Q: The target is a C-glycoside deglycosidase beta subunit domain-containing protein from an unclassified Microbacterium.

Target sequence: MARVLMLEGALGSAPEGYLLRISLPWIRSMPLSCVTGLRVQIDAEPEERLTIDIDGRTVTPSDLARSDKWWFLQDHLQLRGHRRLRPGAHTVTASFQLVVPYLNGHDGGPLTVPFRDDRTLELDCPAPVPSASLPVA

Starting nanobody, numbered sequentially: QVKLQESGGGLVQPGGSLRLSCASSVPISDFFAMGWYRQAPGKQRELVAGIVMEDIPVYADSVKGRFTISRDDAKNTVFLQMNSLTTEDTAVYYCNALEFPRRKRYTYWGQGTQVTVSS

Structure prediction before any mutation:
């Protein structure tokens, strides 16, 4: 339940490659700075130039650690990759480490929790009727 | 005003068991993380065990397999079951909680409960 990041309509085409929408893995909003090590693989190929859309700007995964923005409940985080995908199904892996603020782990560094979702997604799958009041998951 | 109250500490012989409780004055479903830290004399406070996002437990290597964290949402309480205790587990144990209300970050500490493992 807490590990579902990608819904049926998560994978979309874009002029410069593809879009991937990942859902907040918790029932409340959390700081984007808690998201580290964000990675995407499509058909077992790592995305080398992953970027994220935040408030009309495009940032890198490393920029998230310094962000003062929040990942809101009901919102997707929109990721961008730079490879055009053929129509049809693709295997998609999305992963990150969640930093728990104010807590240190067993090695003295920040306490982190890994998240990973592996899905087969259709490119440009028609999504259910979206609304803020309807669960996407 | 979030208040955390620990209980269940005490004196126990090596190899014994204790169960700590941390009662919250507010629903624990509001917390992003709750957990237990401990501090022995002359040492830094260290993580013992935590629960992140309701159901993701984390443990220090030194307690893994001996300690179990759990929660009871109906009682607003988090528990730490401590088995196979050794003298190196002697410390004050503190409950901690973290929440993000209204896009702010708040952490709360209990006052601590003493655990002493001694012959």
């Amino acid at each position: 339940m807490a590990r579902v990041l990608m819904l049926e309509g998560a994978l979309g085409s874009a002029p410069e490659g593809y879009l991937l929408r990942i859902s907040l893995p918790w029932i409340r909003s959390m700081p984007l700075s808690c998201v580290t090590g964000l990675r995407v693989q499509i058909d077992a190929e790592p995305e080398e130039r992953l970027t994220i859309d935040i408030d009309g700007r495009t940032v890198t995964p490393s920029d998230l650690a310094r962000s003062d923005k929040w990942w809101f409940l009901q919102d997707h985080l929109q990721l961008r990759g730079h490879r055009r995908l053929r129509p049809g199904a693709h295997t998609v892996t999305a992963s990150f480490q969640l930093v728990v603020p104010y807590l240190n782990g067993h090695d003295g560094g920040p306490l982190t929790v890994p998240f990973r979702d592996d899905r087969t997604l259709e490119l440009d799958c028609p999504a259910p009727v979206p609304s803020a009041s309807l669960p996407v998951a | 005003q979030v208040k955390l109250q620990e209980s269940g500490g005490g004196l126990v012989q090596p190899g014994g068991s204790l169960r700590l409780s941390c009662a919250s004055s507010v629903p624990i479903s509001d917390f992003f993380a709750m957990g237990w830290y401990r501090q022995a004399p002359g040492k830094q406070r260290e993580l013992v065990a935590g629960i992140v996002m309701e159901d993701i437990p984390v443990y220090a290597d030194s307690v893994k397999g001996r300690f179990t964290i759990s929660r009871d949402d109906a009682k607003n309480t988090v528990f730490l079951q401590m088995n196979s205790l050794t003298t190196e587990d002697t410390a004050v144990y503190y409950c901690n909680a973290l929440e993000f209300p209204r896009r702010k970050r708040y952490t709360y500490w209990g006052q601590g409960t003493q655990v002493t493992v001694s012959s």

A: The structures and binding effects here, however plausible, are computed and not measured.

Q: What do the nanobody substitutions D30E and R105P do?

A: Asp30 in CDR1 forms a salt bridge with target Arg28, while Arg105 in CDR3 lies against target Pro31 and Tyr102 and hydrogen-bonds to Ser33. The pair brings a predicted gain and becomes the working design. Glu30 only grazes Arg28, but Pro105 meets target Pro101 and Tyr102, with a backbone hydrogen bond to the latter. Proline may steady the loop, though neither substitution is isolated.

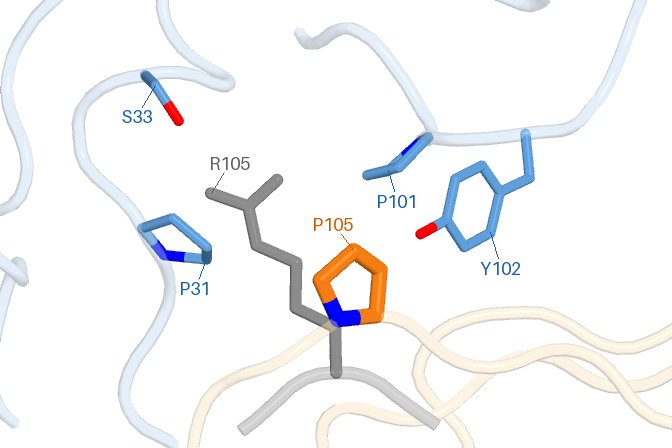
R105P by target Pro31, Ser33, Pro101 and Tyr102, with the old side chain gray, the new orange and the target blue. Each close-up shows one of several predicted models, with close polar atoms joined by dashes; some don't hold up in repeat predictions, and the text doesn't count them.

Q: What about V52I with P101G?

A: Val52 in CDR2 touches target Val100 and Val113; binder Pro101 in CDR3 has no lasting contact. Predicted affinity is essentially unchanged, so the working design stays. Ile52 trades Val100 for Leu111, and binder Phe100 reaches target Met30 and Cys34, but binder Arg103 leaves target Trp70 and Phe72. These shifts may cancel.

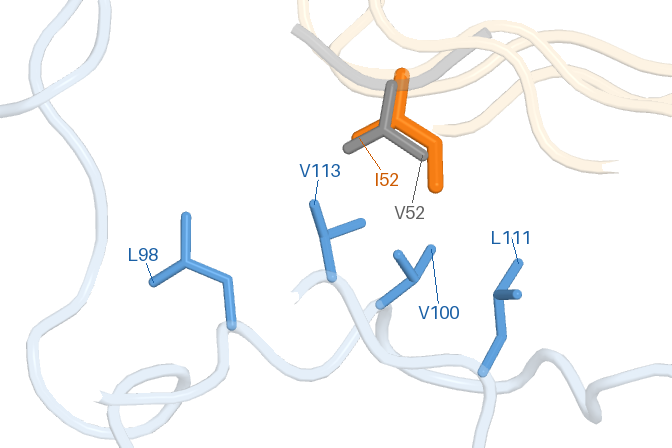
V52I near target Val100, Leu111 and Val113.

Q: And S29V with I56V?

A: Ser29 in CDR1 makes a backbone hydrogen bond to target Arg28, and Ile56 in CDR2 rests on target Arg3, Val113 and Phe115. This variant is predicted to bind worse and is dropped. Val29 keeps the bond, Val56 swaps Arg3 for Met1, and binder Met53 loses target Pro25. The shorter side chain may loosen CDR2's fit.

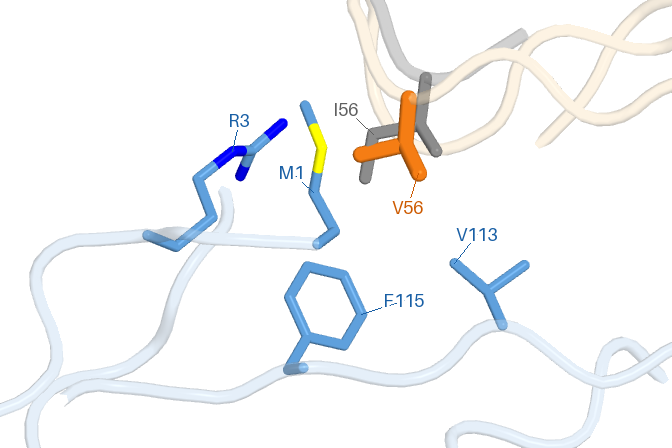
I56V near target Met1, Arg3, Val113 and Phe115.

Q: How does V52I fare alongside N96F?

A: Val52 contacts target Val100 and Val113, and Asn96 in CDR3 contacts target Leu103. Predicted affinity holds level, and neither is kept. Both new residues retain those partners, while binder Leu47 and Thr107 lose contacts, perhaps offsetting the added hydrophobic surface.

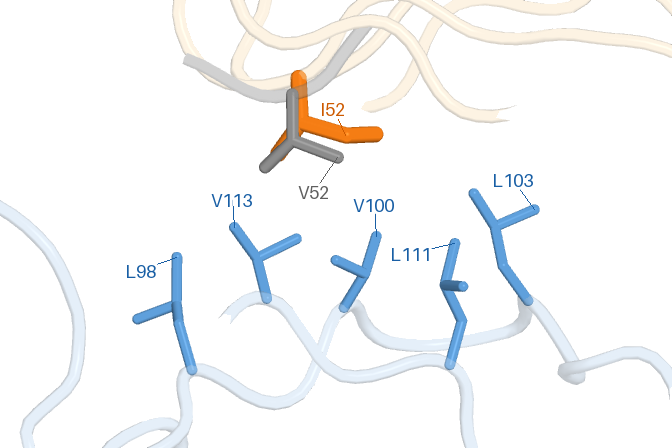
V52I near target Val100, Leu111 and Val113.

Q: What happens with F32V and P105S?

A: Phe32 in CDR1 sits against target Trp26, Leu98 and Val100; Pro105 holds target Pro101 and Tyr102. The result is a large predicted loss, and the pair is discarded. No reliable binding arrangement emerges. Valine may underfill the hydrophobic patch, and serine may relax CDR3.

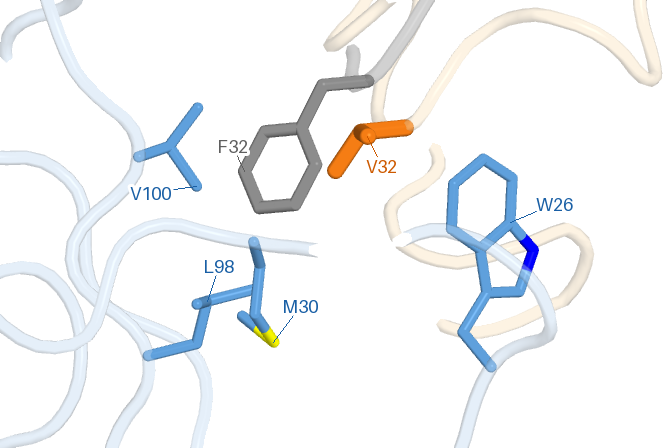
F32V near target Trp26, Met30, Leu98 and Val100.

Q: And F32L with R103L?

A: Phe32 covers that same patch, and binder Arg103 in CDR3 leans on target Trp70 and Phe72. The variant is predicted to bind far more weakly and is set aside. Its placement is too uncertain to read contacts. Leucine may be a poor stand-in for a flat aromatic ring, although R103L could contribute.

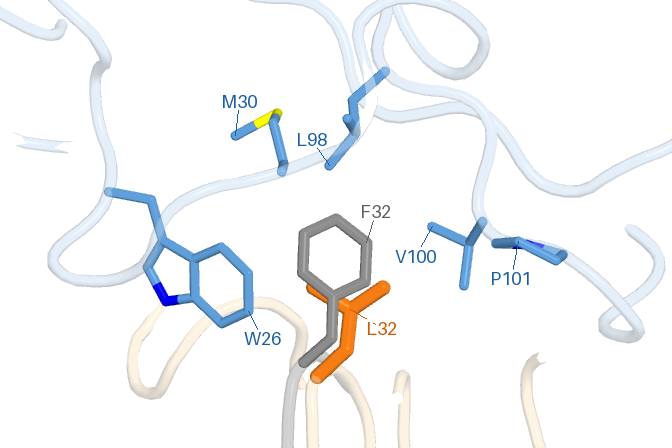
F32L near target Trp26, Leu98 and Val100.

Q: What do A33G and M53I do?

A: Ala33 in CDR1 brushes target Val100. Met53 in CDR2 touches target Pro25, Trp26, Leu98 and Phe115, with a backbone hydrogen bond to Arg3. Predicted affinity falls sharply, so both are left out. The nanobody finds no convincing position. Branched isoleucine may not fit where flexible methionine does, or glycine may destabilize CDR1.

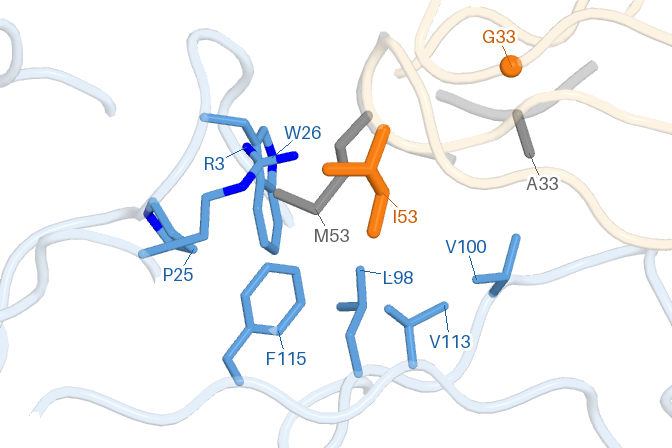
M53I and A33G near target Pro25, Trp26, Val100 and Phe115.

Q: What about F31L alone?

A: Phe31 in CDR1 only skims target Trp26. The substitution is expected to reduce affinity and is not adopted. Leu31 skims Trp26 too, while binder Asn96 loses target Leu103 and CDR2 picks up contacts. These changes offer no clear explanation.

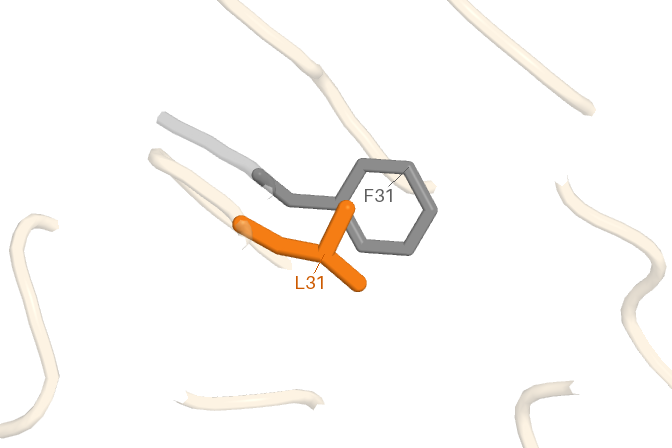
F31L, with no target residue close enough to draw.

Q: What if V52I, N96F and P101G are combined?

A: Val52 touches target Val100 and Val113, Asn96 touches target Leu103, and binder Pro101 has no steady partner. No real change in affinity is predicted, and the working design stands. Ile52 and Phe96 keep the same partners. Binder Phe100 gains target Met30 and Cys34, possibly balanced by losses at binder Tyr37, Leu47 and Met53.

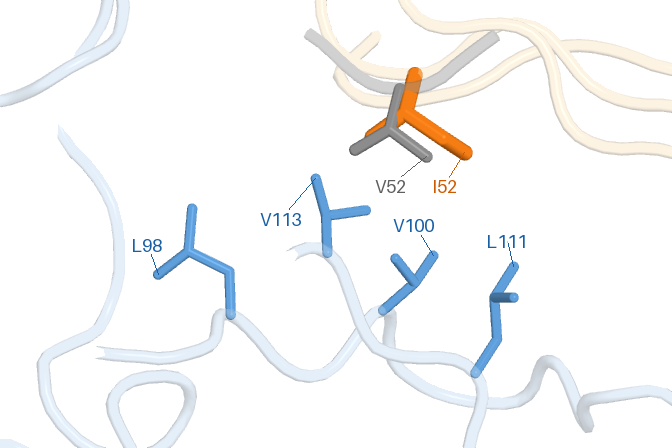
V52I near target Leu98, Val100, Leu111 and Val113.

Q: And A33V with N96F and P101G?

A: Ala33 is at the edge of target Val100, Asn96 meets target Leu103, and binder Pro101 lacks a stable contact. This variant is predicted to bind more tightly and becomes the working design. Val33 lightly touches Val100 and Leu103, Phe96 lies on Leu103, and Gly101 grazes target Trp70. Binder Phe100 again gains target Met30 and Cys34, and Glu30 settles against target Arg28. Valine and phenylalanine may enclose Leu103 together, but A33V is never tried alone.

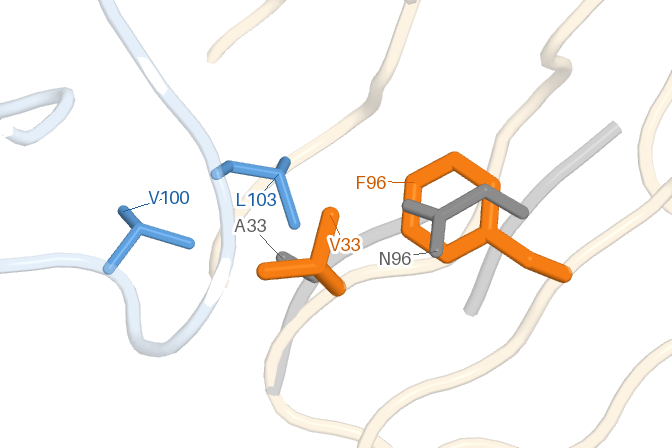
N96F and A33V near target Val100 and Leu103.

Q: What does E30F do?

A: Glu30 rests against target Arg28. Predicted binding stays about the same, so glutamate remains. Phe30 rests there too, suggesting that this contact does not need a negative charge.

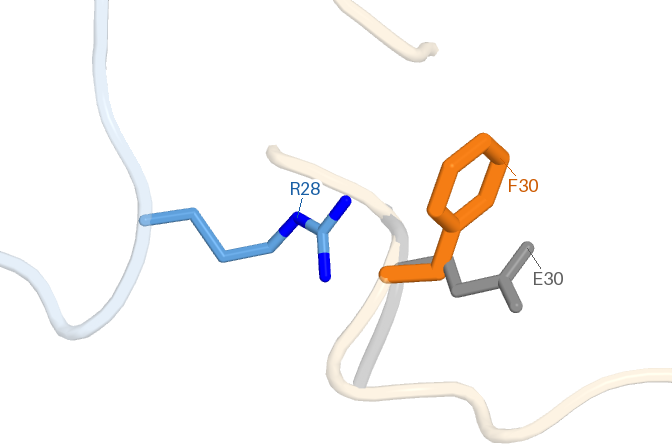
E30F beside target Arg28.

Q: And F31I?

A: Phe31 makes only glancing contact with target Trp26. The predicted effect is neutral, and phenylalanine stays. Ile31 is equally peripheral. The contacts do not reveal why isoleucine is tolerated here when leucine, in the earlier background, is not.

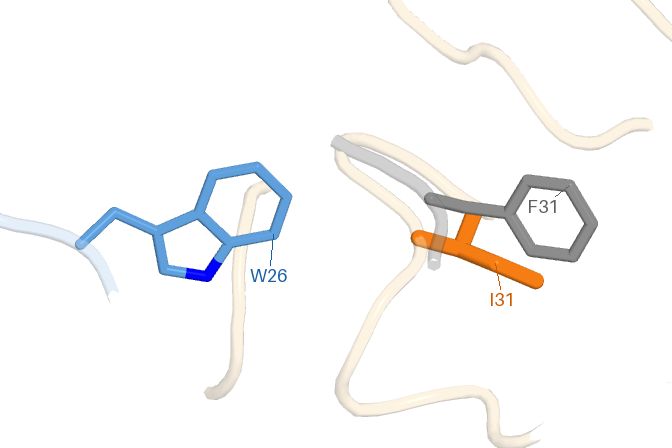
F31I beside target Trp26.

Q: How about E30G with P105R?

A: Glu30 contacts target Arg28; Pro105 contacts target Pro101 and Tyr102 and makes its backbone hydrogen bond. Predicted affinity falls steeply, and the pair is rejected. Gly30 bonds to Arg28 through its backbone, but Arg105 merely brushes its neighbors and loses the Tyr102 bond. Binder Phe100 also leaves target Trp26. Both substitutions add backbone freedom, which may unsettle the loops.

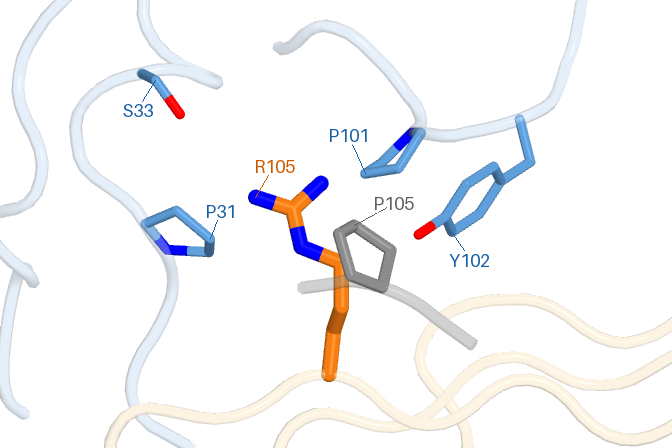
P105R near target Pro31, Ser33, Pro101 and Tyr102.

Q: What does V52I do by itself?

A: In the working design, Val52 touches target Val113. The substitution is expected to enhance affinity and is carried forward. Ile52 stays on Val113, binder Leu98 gains target Tyr102, and binder Ile56 loses target Phe115. The extra methyl group may improve the hydrophobic fit. Its earlier combinations are neutral, so any benefit seems to depend on the surrounding residues.

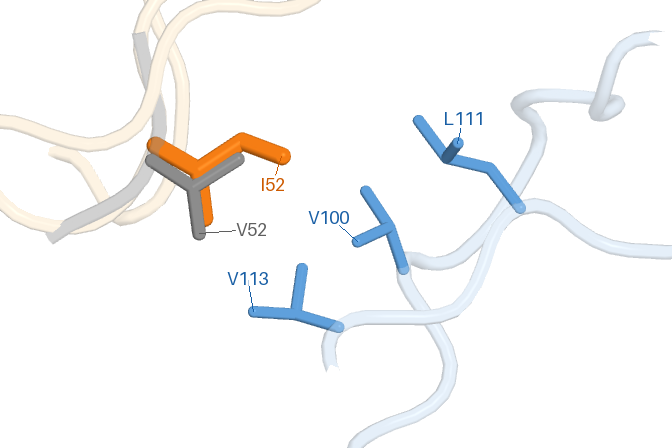
V52I near target Val100, Leu111 and Val113.

Q: What about E30Y, F96Q and P105M?

A: Glu30 lies on target Arg28, Phe96 on target Leu103, and Pro105 on target Pro101 and Tyr102. Together they give a large predicted loss and are not retained. Tyr30 keeps Arg28, but polar Gln96 hardly reaches Leu103. Met105 adds target Pro31 and Trp70 yet lacks the Tyr102 backbone bond, and binder Phe100 loses target Trp26. The added contacts apparently cannot compensate.

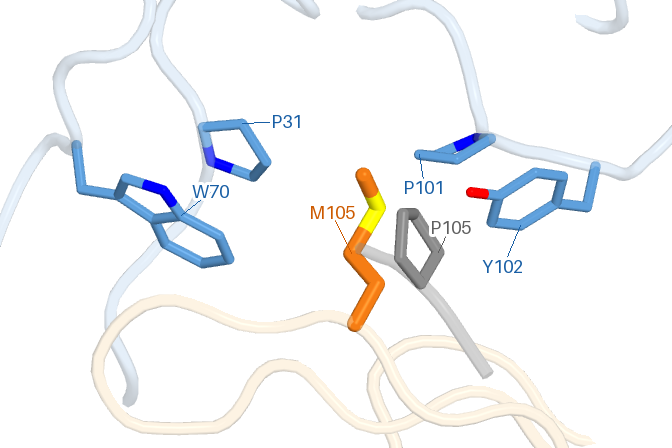
P105M near target Pro31, Trp70, Pro101 and Tyr102.

Q: And F32S with D55G?

A: Phe32 nestles among target Trp26, Leu98, Val100 and Pro101, while Asp55 in CDR2 forms a salt bridge with target Arg3. The variant is predicted to bind much worse and is dropped. No dependable complex is modelled. Losing the ring, the charge pair or both could be responsible.

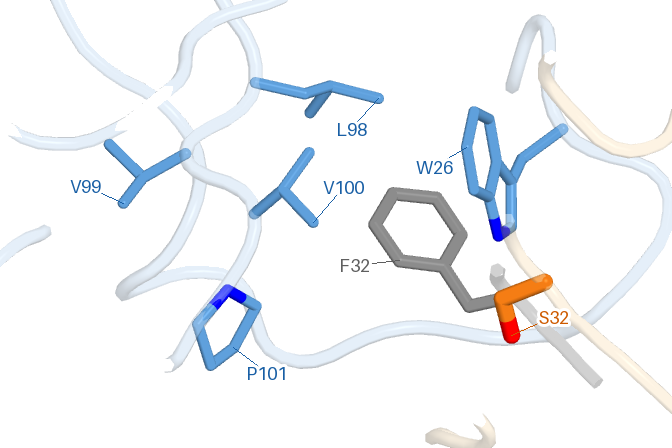
F32S near target Trp26, Leu98, Val100 and Pro101.

Q: Which design is best overall?

A: It carries D30E, A33V, V52I, N96F, P101G and R105P. It is predicted to bind far better than the start, with moderate confidence in the modelled interface.

Final sequence: QVKLQESGGGLVQPGGSLRLSCASSVPISEFFVMGWYRQAPGKQRELVAGIIMEDIPVYADSVKGRFTISRDDAKNTVFLQMNSLTTEDTAVYYCFALEFGRRKPYTYWGQGTQVTVSS

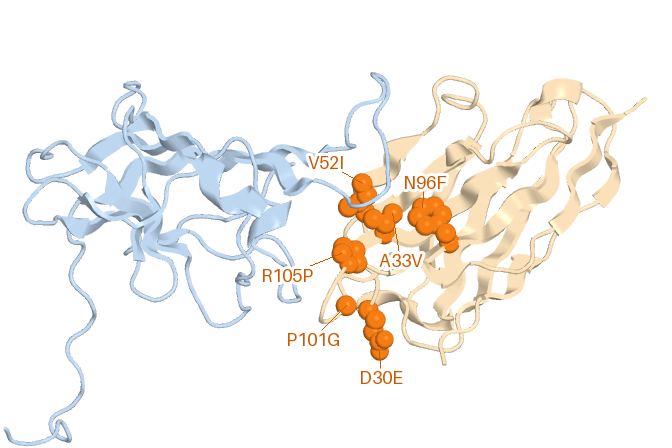
The final complex, with the target pale blue, the binder pale orange and side chains differing from the start as orange spheres.

Q: What does this target want from a binder?

A: The predictions favor hydrophobic coverage. Binder Phe32 and Phe100 supply aromatic rings around target Trp26 and Pro101, and flexible Met53 reaches target Pro25, Trp26 and Phe115. Isoleucines at binder positions 52 and 56 suit target Val113, while Val33 with Phe96 suits target Leu103. Binder Pro105 fits target Pro101 and Tyr102 and keeps a backbone hydrogen bond. Among polar contacts, binder Asp55 pairs with target Arg3, and framework Asp61 and Lys64 hydrogen-bond to target His106. Binder position 30 accepts glutamate or phenylalanine.

The predictions argue against shrinking Phe32, replacing Pro105, putting leucine at 31, or pairing Gly33 with Ile53. Apart from F31L, these cautions come from combined substitutions, so each position's share remains uncertain.